# Editing a minibinder against a SpoIIAA-like protein

A glycine sits within a helix at the binding site of the target, a SpoIIAA-like protein from Alphaproteobacteria. Having no side chain, it leaves the helix backbone open to close approach. The binder is a 67-residue helical miniprotein. All structures and outcomes here are computed predictions, not measurements.

Target sequence: MAVSYEFSPEDNLCVWSMSGRLTANVMVGIVLAARADAGWSNDYNFLTIITNASLADVSADDTATLVHQLAELDTPRADGKRKRAAVVCSDEMAAGLLVYYELHSRTERMTDERFFRSEAAARAWLTGPAD

Starting binder sequence: NLYDELEKTLKERVGKMTYDEKYSFFKNISFKLIDELVEKNKGKVTEKEKIKALGRAYDIYREYVKQ

Structure prediction before any mutation:
């Protein structure tokens, strides 16, 4: 299990890197750590890159727990607009997980979540014009 | 029912689907599940009820994609 964060102020991003067997507790923990970092900005959009990860053990209940816990950590941007949160994952399990997560997150979170297979496509969306 | 359709399609075809086909298929049947739930209950469906129905669909999906 490896999770980390990196700030990219020039792109207005917090970049999350995740690999291995992912759990809600680990993901919440890394978000708390990043928010405590002096480089954190509430205005950052999110880019999550998931590589070499097993999502087979991520159930609907695990996903609901994750969404709820992350919703409690959400902070609005200073401009009041929703954060754009791109998730990059090519794992075959992710297709169904991403649909369920996307639909669940619209109910509880302050983010505009989208899922991509390539980092290039995700970065294009994150830095492109607002809708 | 749509859960039986989901399971049958996954059992028969998931091994031949690309990532984009799986995503489109699952998204399409997820919306159909919500529409059916809303119609059956004459529009009286909470967001939690919708999420529960989708979670059941996702857990079925997960069982077959793992193979």
């Amino acid at each position: 299990m490896a999770v980390s964060y990196e700030f990219s102020p020039e792109d207005n991003l917090c970049v999350w890197s995740m690999s291995g067997r992912l759990t809600a507790n680990v993901m919440v923990g890394i978000v708390l750590a990043a928010r405590a970092d002096a480089g954190w900005s509430n205005d950052y959009n999110f880019l999550t890159i998931i590589t070499n990860a097993s999502l087979a053990d991520v159930s609907a209940d695990d996903t609901a727990t994750l969404v709820h816990q992350l919703a409690e950590l959400d902070t609005p941007r200073a401009d009041g607009k929703r954060k754009r949160a791109a998730v990059v994952c090519s794992d075959e399990m992710a297709a169904g997980l991403l649909v369920y997560y996307e639909l669940h997150s619209r109910t509880e979170r302050m983010t505009d979540e989208r899922f991509f297979r390539s980092e290039a496509a995700a970065r294009a969306w994150l830095t492109g014009p607002a809708d | 029912n749509l859960y039986d359709e989901l399971e049958k399609t996954l059992k028969e075809r998931v091994g031949k689907m690309t990532y984009d086909e799986k995503y489109s298929f699952f998204k399409n049947i997820s919306f159909k599940l919500i529409d059916e739930l809303v119609e059956k209950n004459k529009g009286k469906v909470t967001e939690k009820e919708k999420i529960k129905a989708l979670g059941r669909a996702y857990d079925i999906y997960r069982e077959y994609v793992k193979q």

1. Changing tyrosine 58 to phenylalanine is worth a look, because it is predicted to impair binding. In the starting design, Tyr58 on binder helix 3 hydrogen-bonds to the backbone of target Val58 and lies against Ser59, Ala60, Gly96, Leu97 and Tyr100. With phenylalanine, the binder cannot be placed reliably. Only the hydroxyl is removed, which suggests that its hydrogen bond helps anchor the ring.

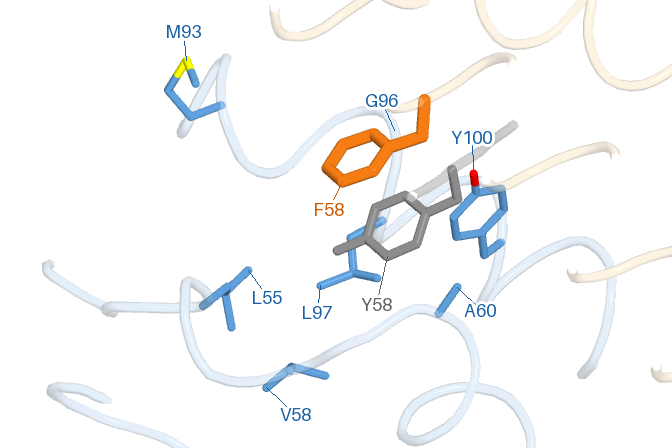
Binder tyrosine 58 (gray) to phenylalanine (orange), with target residues including Val58, Gly96 and Tyr100 in blue. In every panel, a dashed line is a polar contact in that particular model; the text goes by what most predictions agree on, which may be fewer bonds.

2. There is reason to expect that leucine 54 to phenylalanine makes binding weaker. Leu54, on binder helix 3, rests against target Tyr100 and Leu103, and the variant has no dependable bound model. Both side chains are hydrophobic, so the larger, rigid ring may simply fit poorly.

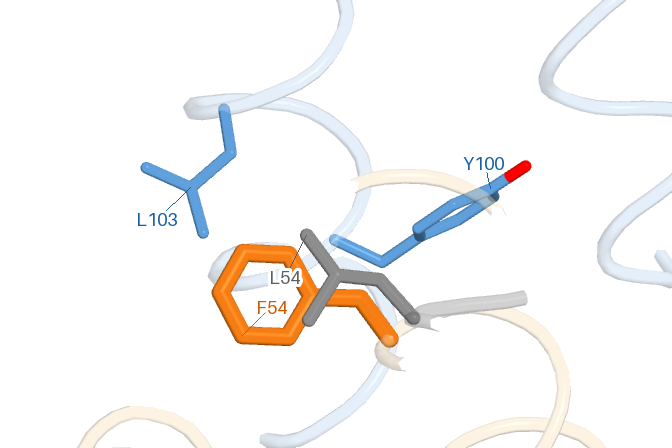
Leucine 54 to phenylalanine, beside target Tyr100 and Leu103.

3. With arginine 62 changed to threonine, the predicted interface is likely worse than that of the best design so far. Arg62, on binder helix 3, hydrogen-bonds to the backbone of target Ala56 and touches Ser59. The variant's placement is uncertain, but threonine is probably too short to reach that backbone.

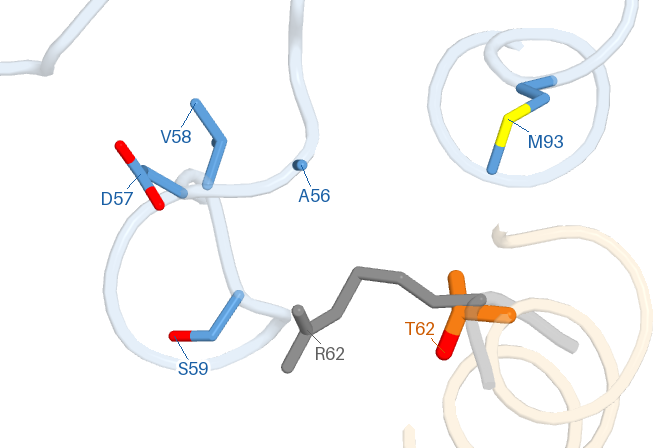
Arginine 62 to threonine, near target Ala56, Asp57 and Ser59.

4. Changing tyrosine 58 to valine in the binder weakens predicted binding. Valine has neither the hydroxyl that bonds to target Val58 nor the ring that meets Gly96, Leu97 and Tyr100, and no convincing complex emerges. Together with trial 1, this suggests that hydrophobicity alone is not enough here.

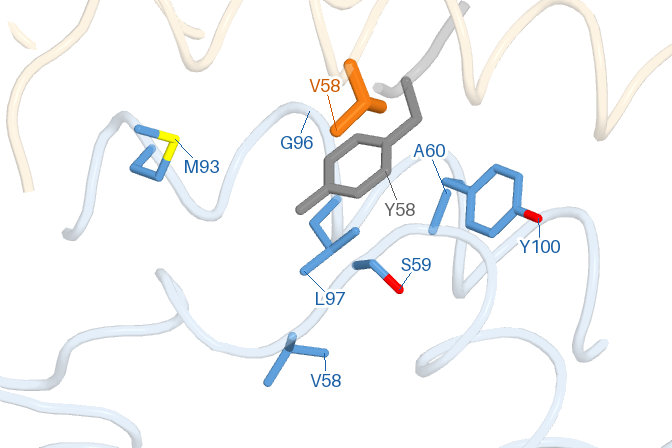
Tyrosine 58 to valine, among target Val58, Gly96, Leu97 and Tyr100.

5. Arginine 62 to methionine deserves attention, because it impairs modelled binding. Methionine keeps much of arginine's length but cannot donate a hydrogen bond to the backbone of target Ala56, and the binder's position is again unresolved. Both replacements point to a need for reach and a donor group together.

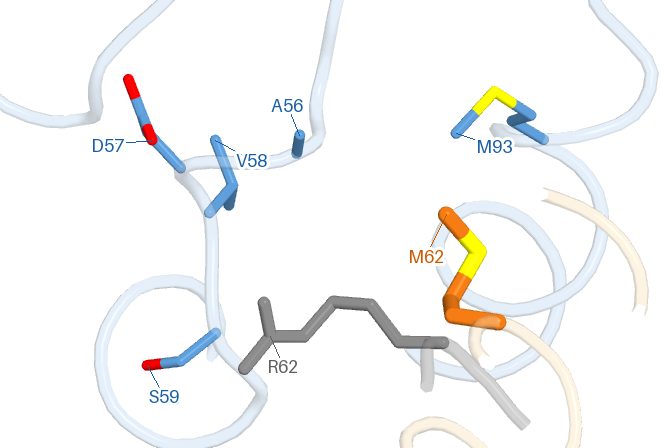
Arginine 62 to methionine, near target Ala56, Val58 and Ser59.

6. Tyrosine 19 to threonine together with leucine 54 to lysine can be expected to make binding weaker. Tyr19, on binder helix 2, contacts target Ala95 and Arg117, while binder Leu54 meets target Tyr100 and Leu103. The variant yields no trustworthy arrangement. Losing a ring or placing a charge on a hydrophobic patch could each be costly, and the trial cannot separate them. The starting design remains the best design so far.

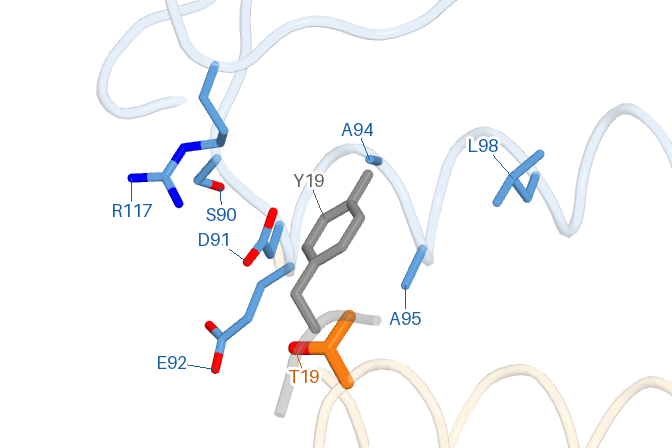
Tyrosine 19 to threonine, near target Glu92, Ala95 and Arg117.

7. With aspartate 59 changed to glutamate, the predicted interface is likely better than that of the best design so far. On binder helix 3, either residue touches target Ala60 and hydrogen-bonds to its backbone. Elsewhere, binder Tyr19 gains contact with target Glu92 and binder Arg62 with target Asp57, while binder Tyr61 loses target Ala95. The extra methylene may let the same bond form with easier geometry. Glu59 is carried forward.

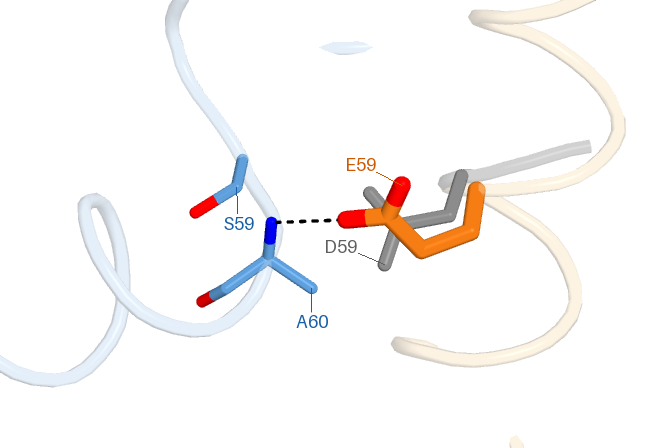
Aspartate 59 to glutamate, beside target Ser59 and Ala60.

8. Changing lysine 32 to arginine and leucine 54 to alanine weakens predicted binding. Position 32, on binder helix 2, makes no lasting target contact with either side chain. Binder Ala54 keeps target Tyr100 but no longer reaches Leu103, and binder Arg62 loses target Asp57. Reduced packing may contribute, but neither edit is tested alone. The pair is dropped.

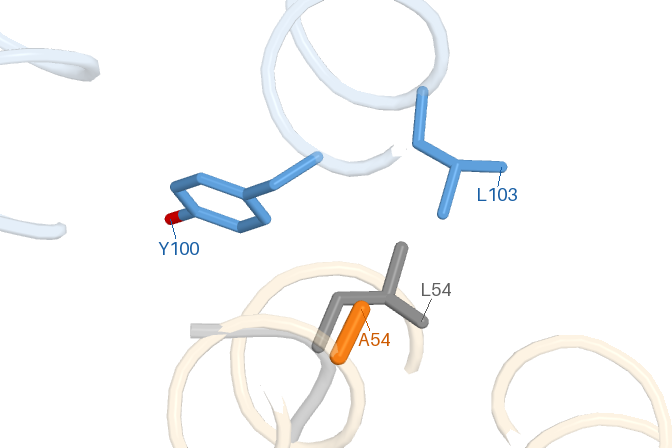
Leucine 54 to alanine, beside target Tyr100 and Leu103.

9. Tyrosine 19 to phenylalanine is worth a look, because it is predicted to improve binding. In the best design so far, binder Tyr19 hydrogen-bonds to the backbone of target Cys89 and contacts Ser90, Asp91, Glu92, Ala95 and Arg117. Phenylalanine gives up Cys89 and Ser90 but adds target Ala94 and Phe115. Binder Arg62 again loses target Asp57, so that contact seems dispensable. Without its hydroxyl, the ring may settle better against nonpolar neighbours. Phe19 is kept.

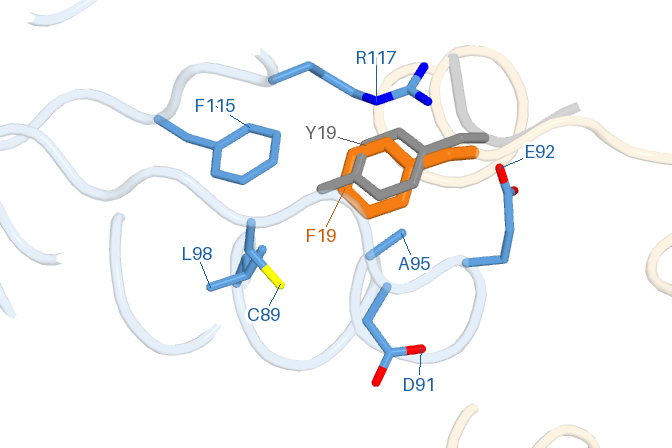
Tyrosine 19 to phenylalanine, among target Cys89, Glu92, Ala95, Phe115 and Arg117.

10. There is reason to expect that valine 14 to leucine makes binding stronger. Val14, on binder helix 1, has no consistent contact with the target, whereas the longer leucine just grazes target Met93. Covering some of this nonpolar loop residue could help, although so faint a contact is only a partial explanation. Leu14 is carried forward.

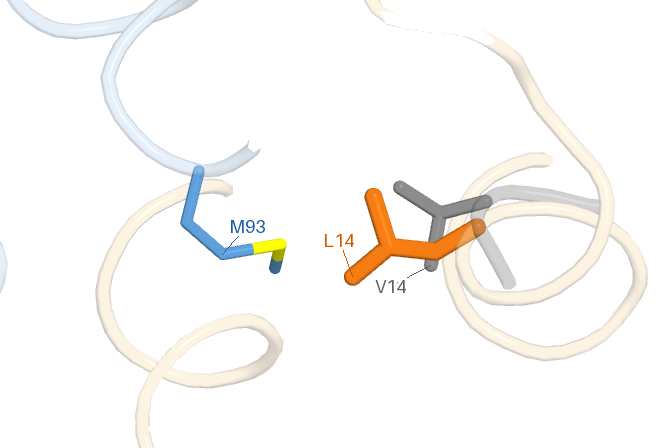
Valine 14 to leucine, near target Met93.

11. With serine 30 changed to methionine, the computed interface is likely worse than that of the best design so far. Ser30, on binder helix 2, only brushes target Val99 and Leu103, while methionine lies against both and adds Tyr100. These added contacts do not explain the result, though crowding or the cost of ordering a flexible side chain might. Ser30 stays.

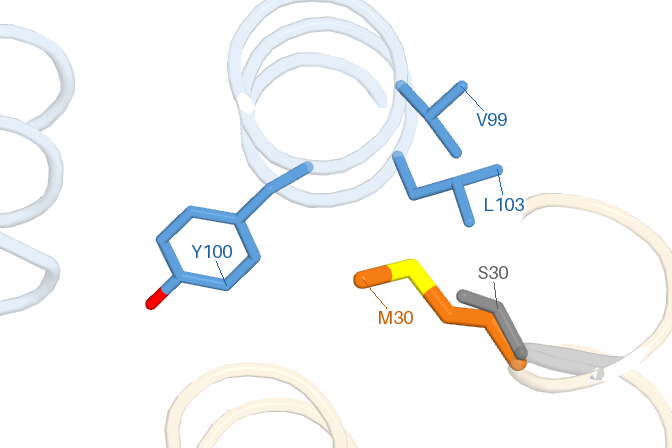
Serine 30 to methionine, facing target Val99, Tyr100 and Leu103.

12. Changing leucine 54 to alanine and valine 65 to alanine strengthens predicted binding. On binder helix 3, Ala54 keeps target Tyr100 and loses Leu103, while Ala65 touches target Met93 as valine does. Binder Lys22 gains contact with Met93, and binder Phe19 loses target Asp91. Smaller side chains may let the binder seat differently. Ala54 also appears in the unfavorable pair of trial 8, but both its partner edit and the background differ, so neither alanine can take the credit alone. Both are kept.

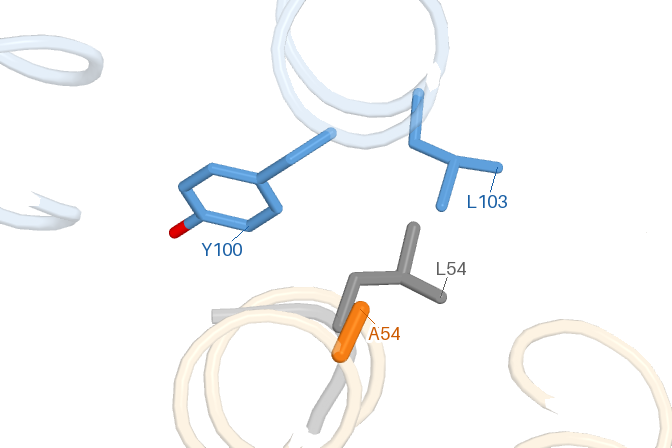
Leucine 54 to alanine, with target Tyr100 and Leu103.

13. Arginine 62 to glutamate with lysine 66 to leucine deserves attention, because the pair greatly impairs predicted binding. On binder helix 3, Arg62 bonds to the backbone of target Ala56 and contacts Val58 and Ser59, and binder Lys66 also touches Ala56. The variant cannot be docked with confidence. It loses a hydrogen-bond donor and two positive charges and adds an acid near target Asp57, any of which could matter. Neither edit is kept.

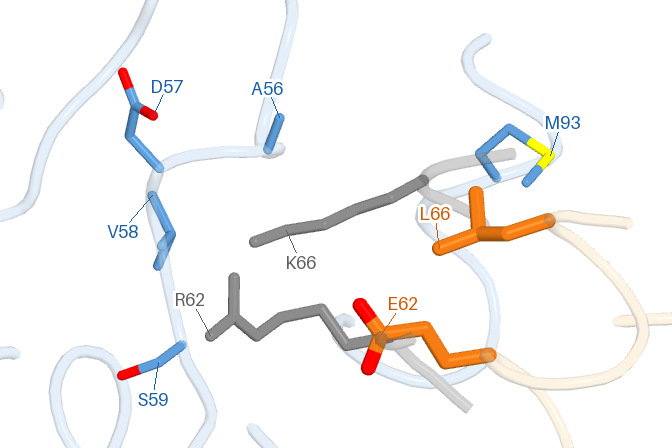
Arginine 62 to glutamate and lysine 66 to leucine, near target Ala56, Asp57, Ser59 and Met93.

14. Tyrosine 61 to glutamine can be expected to make binding much weaker. Tyr61, on binder helix 3, lies against target Met93 and Gly96 and hydrogen-bonds to the backbone of each. Glutamine only skims target Gly96 and Leu97, and binder Leu14 and Lys22 both lose Met93. The flat ring probably suits the open surface over the glycine and helps organize the packing around the methionine. Tyr61 stays.

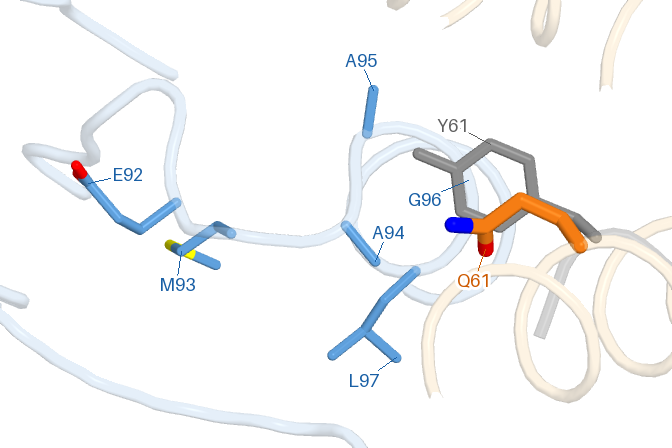
Tyrosine 61 to glutamine, beside target Met93, Gly96 and Leu97.

15. With glutamate 59 changed to phenylalanine, the predicted interface is likely far worse than that of the best design so far. Binder Glu59 hydrogen-bonds to the backbone of target Ala60, as aspartate does in the starting design. A phenyl ring cannot, and no reliable bound structure results. The site appears to call for an acceptor rather than hydrophobic bulk, and Glu59 stays.

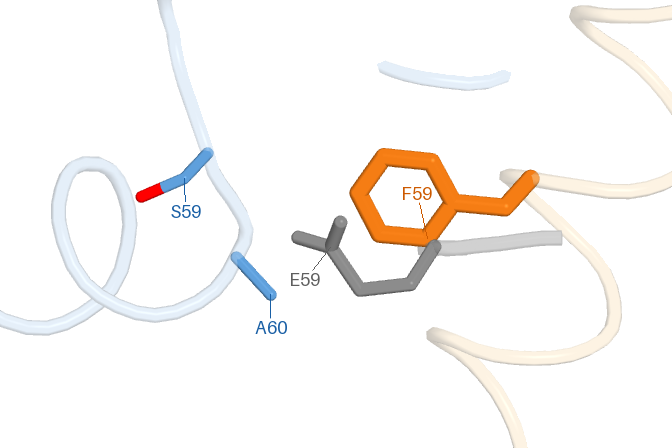
Glutamate 59 to phenylalanine, beside target Ser59 and Ala60.

16. Changing leucine 14 to arginine and phenylalanine 19 to threonine sharply weakens predicted binding. Binder Leu14 rests on target Met93, and binder Phe19 on target Glu92, Ala95, Leu98 and Arg117. With both replaced, the binding mode is uncertain. Lost hydrophobic packing is a plausible cause, but each edit's share is unknown, since Thr19 is paired with another edit in trial 6 too. The pair is dropped.

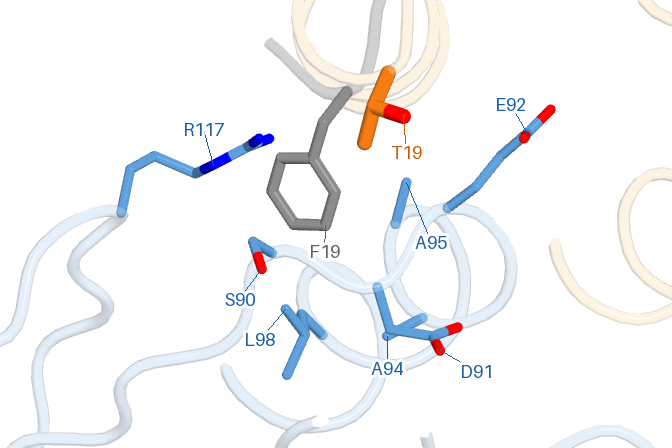
Phenylalanine 19 to threonine, near target Glu92, Ala95, Leu98 and Arg117.

17. Leucine 14 to valine is worth a look, because it is predicted to impair binding. Binder Leu14 sits against target Met93, and restoring the shorter valine leaves no persistent contact. This agrees with trial 10 and supports the inference that reaching the methionine matters. Leu14 stays.

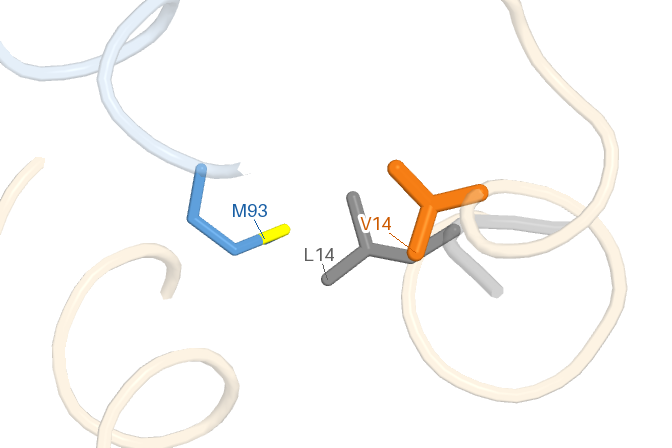
Leucine 14 to valine, near target Met93.

The best design overall comes from trial 12. It carries valine 14 to leucine, tyrosine 19 to phenylalanine, leucine 54 to alanine, aspartate 59 to glutamate and valine 65 to alanine. Its interface is modelled with confidence and predicted to be far better than the starting one.

Final binder sequence: NLYDELEKTLKERLGKMTFDEKYSFFKNISFKLIDELVEKNKGKVTEKEKIKAAGRAYEIYREYAKQ

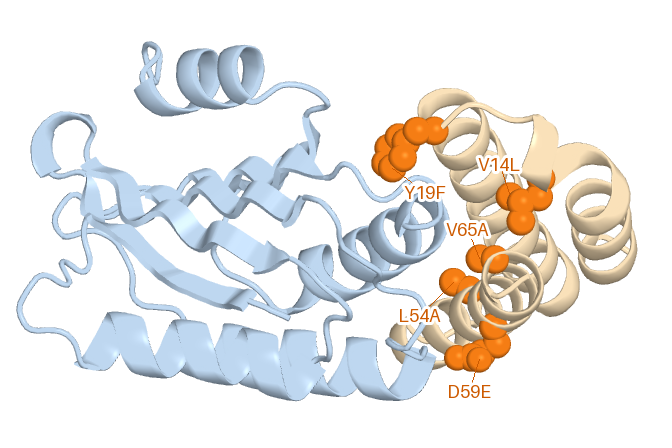
The final complex, with the target in pale blue, the binder in pale orange and side chains that differ from the start as orange spheres.

The predictions favor a binder whose side chains hydrogen-bond to this target's backbone. Binder helix 3 supplies most of them: tyrosine at 58 for target Val58, glutamate at 59 for target Ala60, tyrosine at 61 for target Met93 and Gly96, and arginine at 62 for target Ala56.

Around these bonds, the predictions favor nonpolar side chains of suitable size: leucine at binder position 14 to reach target Met93, phenylalanine at 19 against target Ala95, Leu98 and Arg117, and alanines at 54 and 65 as a pair. Binder Tyr23, Phe26 and Lys27 also cover target Val99, with Tyr23 and Lys27 bonding to target Glu102, although no trial tests them. The changes to avoid, by these predictions, are removing the backbone-bonding groups, adding bulk at binder positions 30 or 54 opposite target Tyr100 and Leu103, shortening position 14, and making 14 and 19 polar together.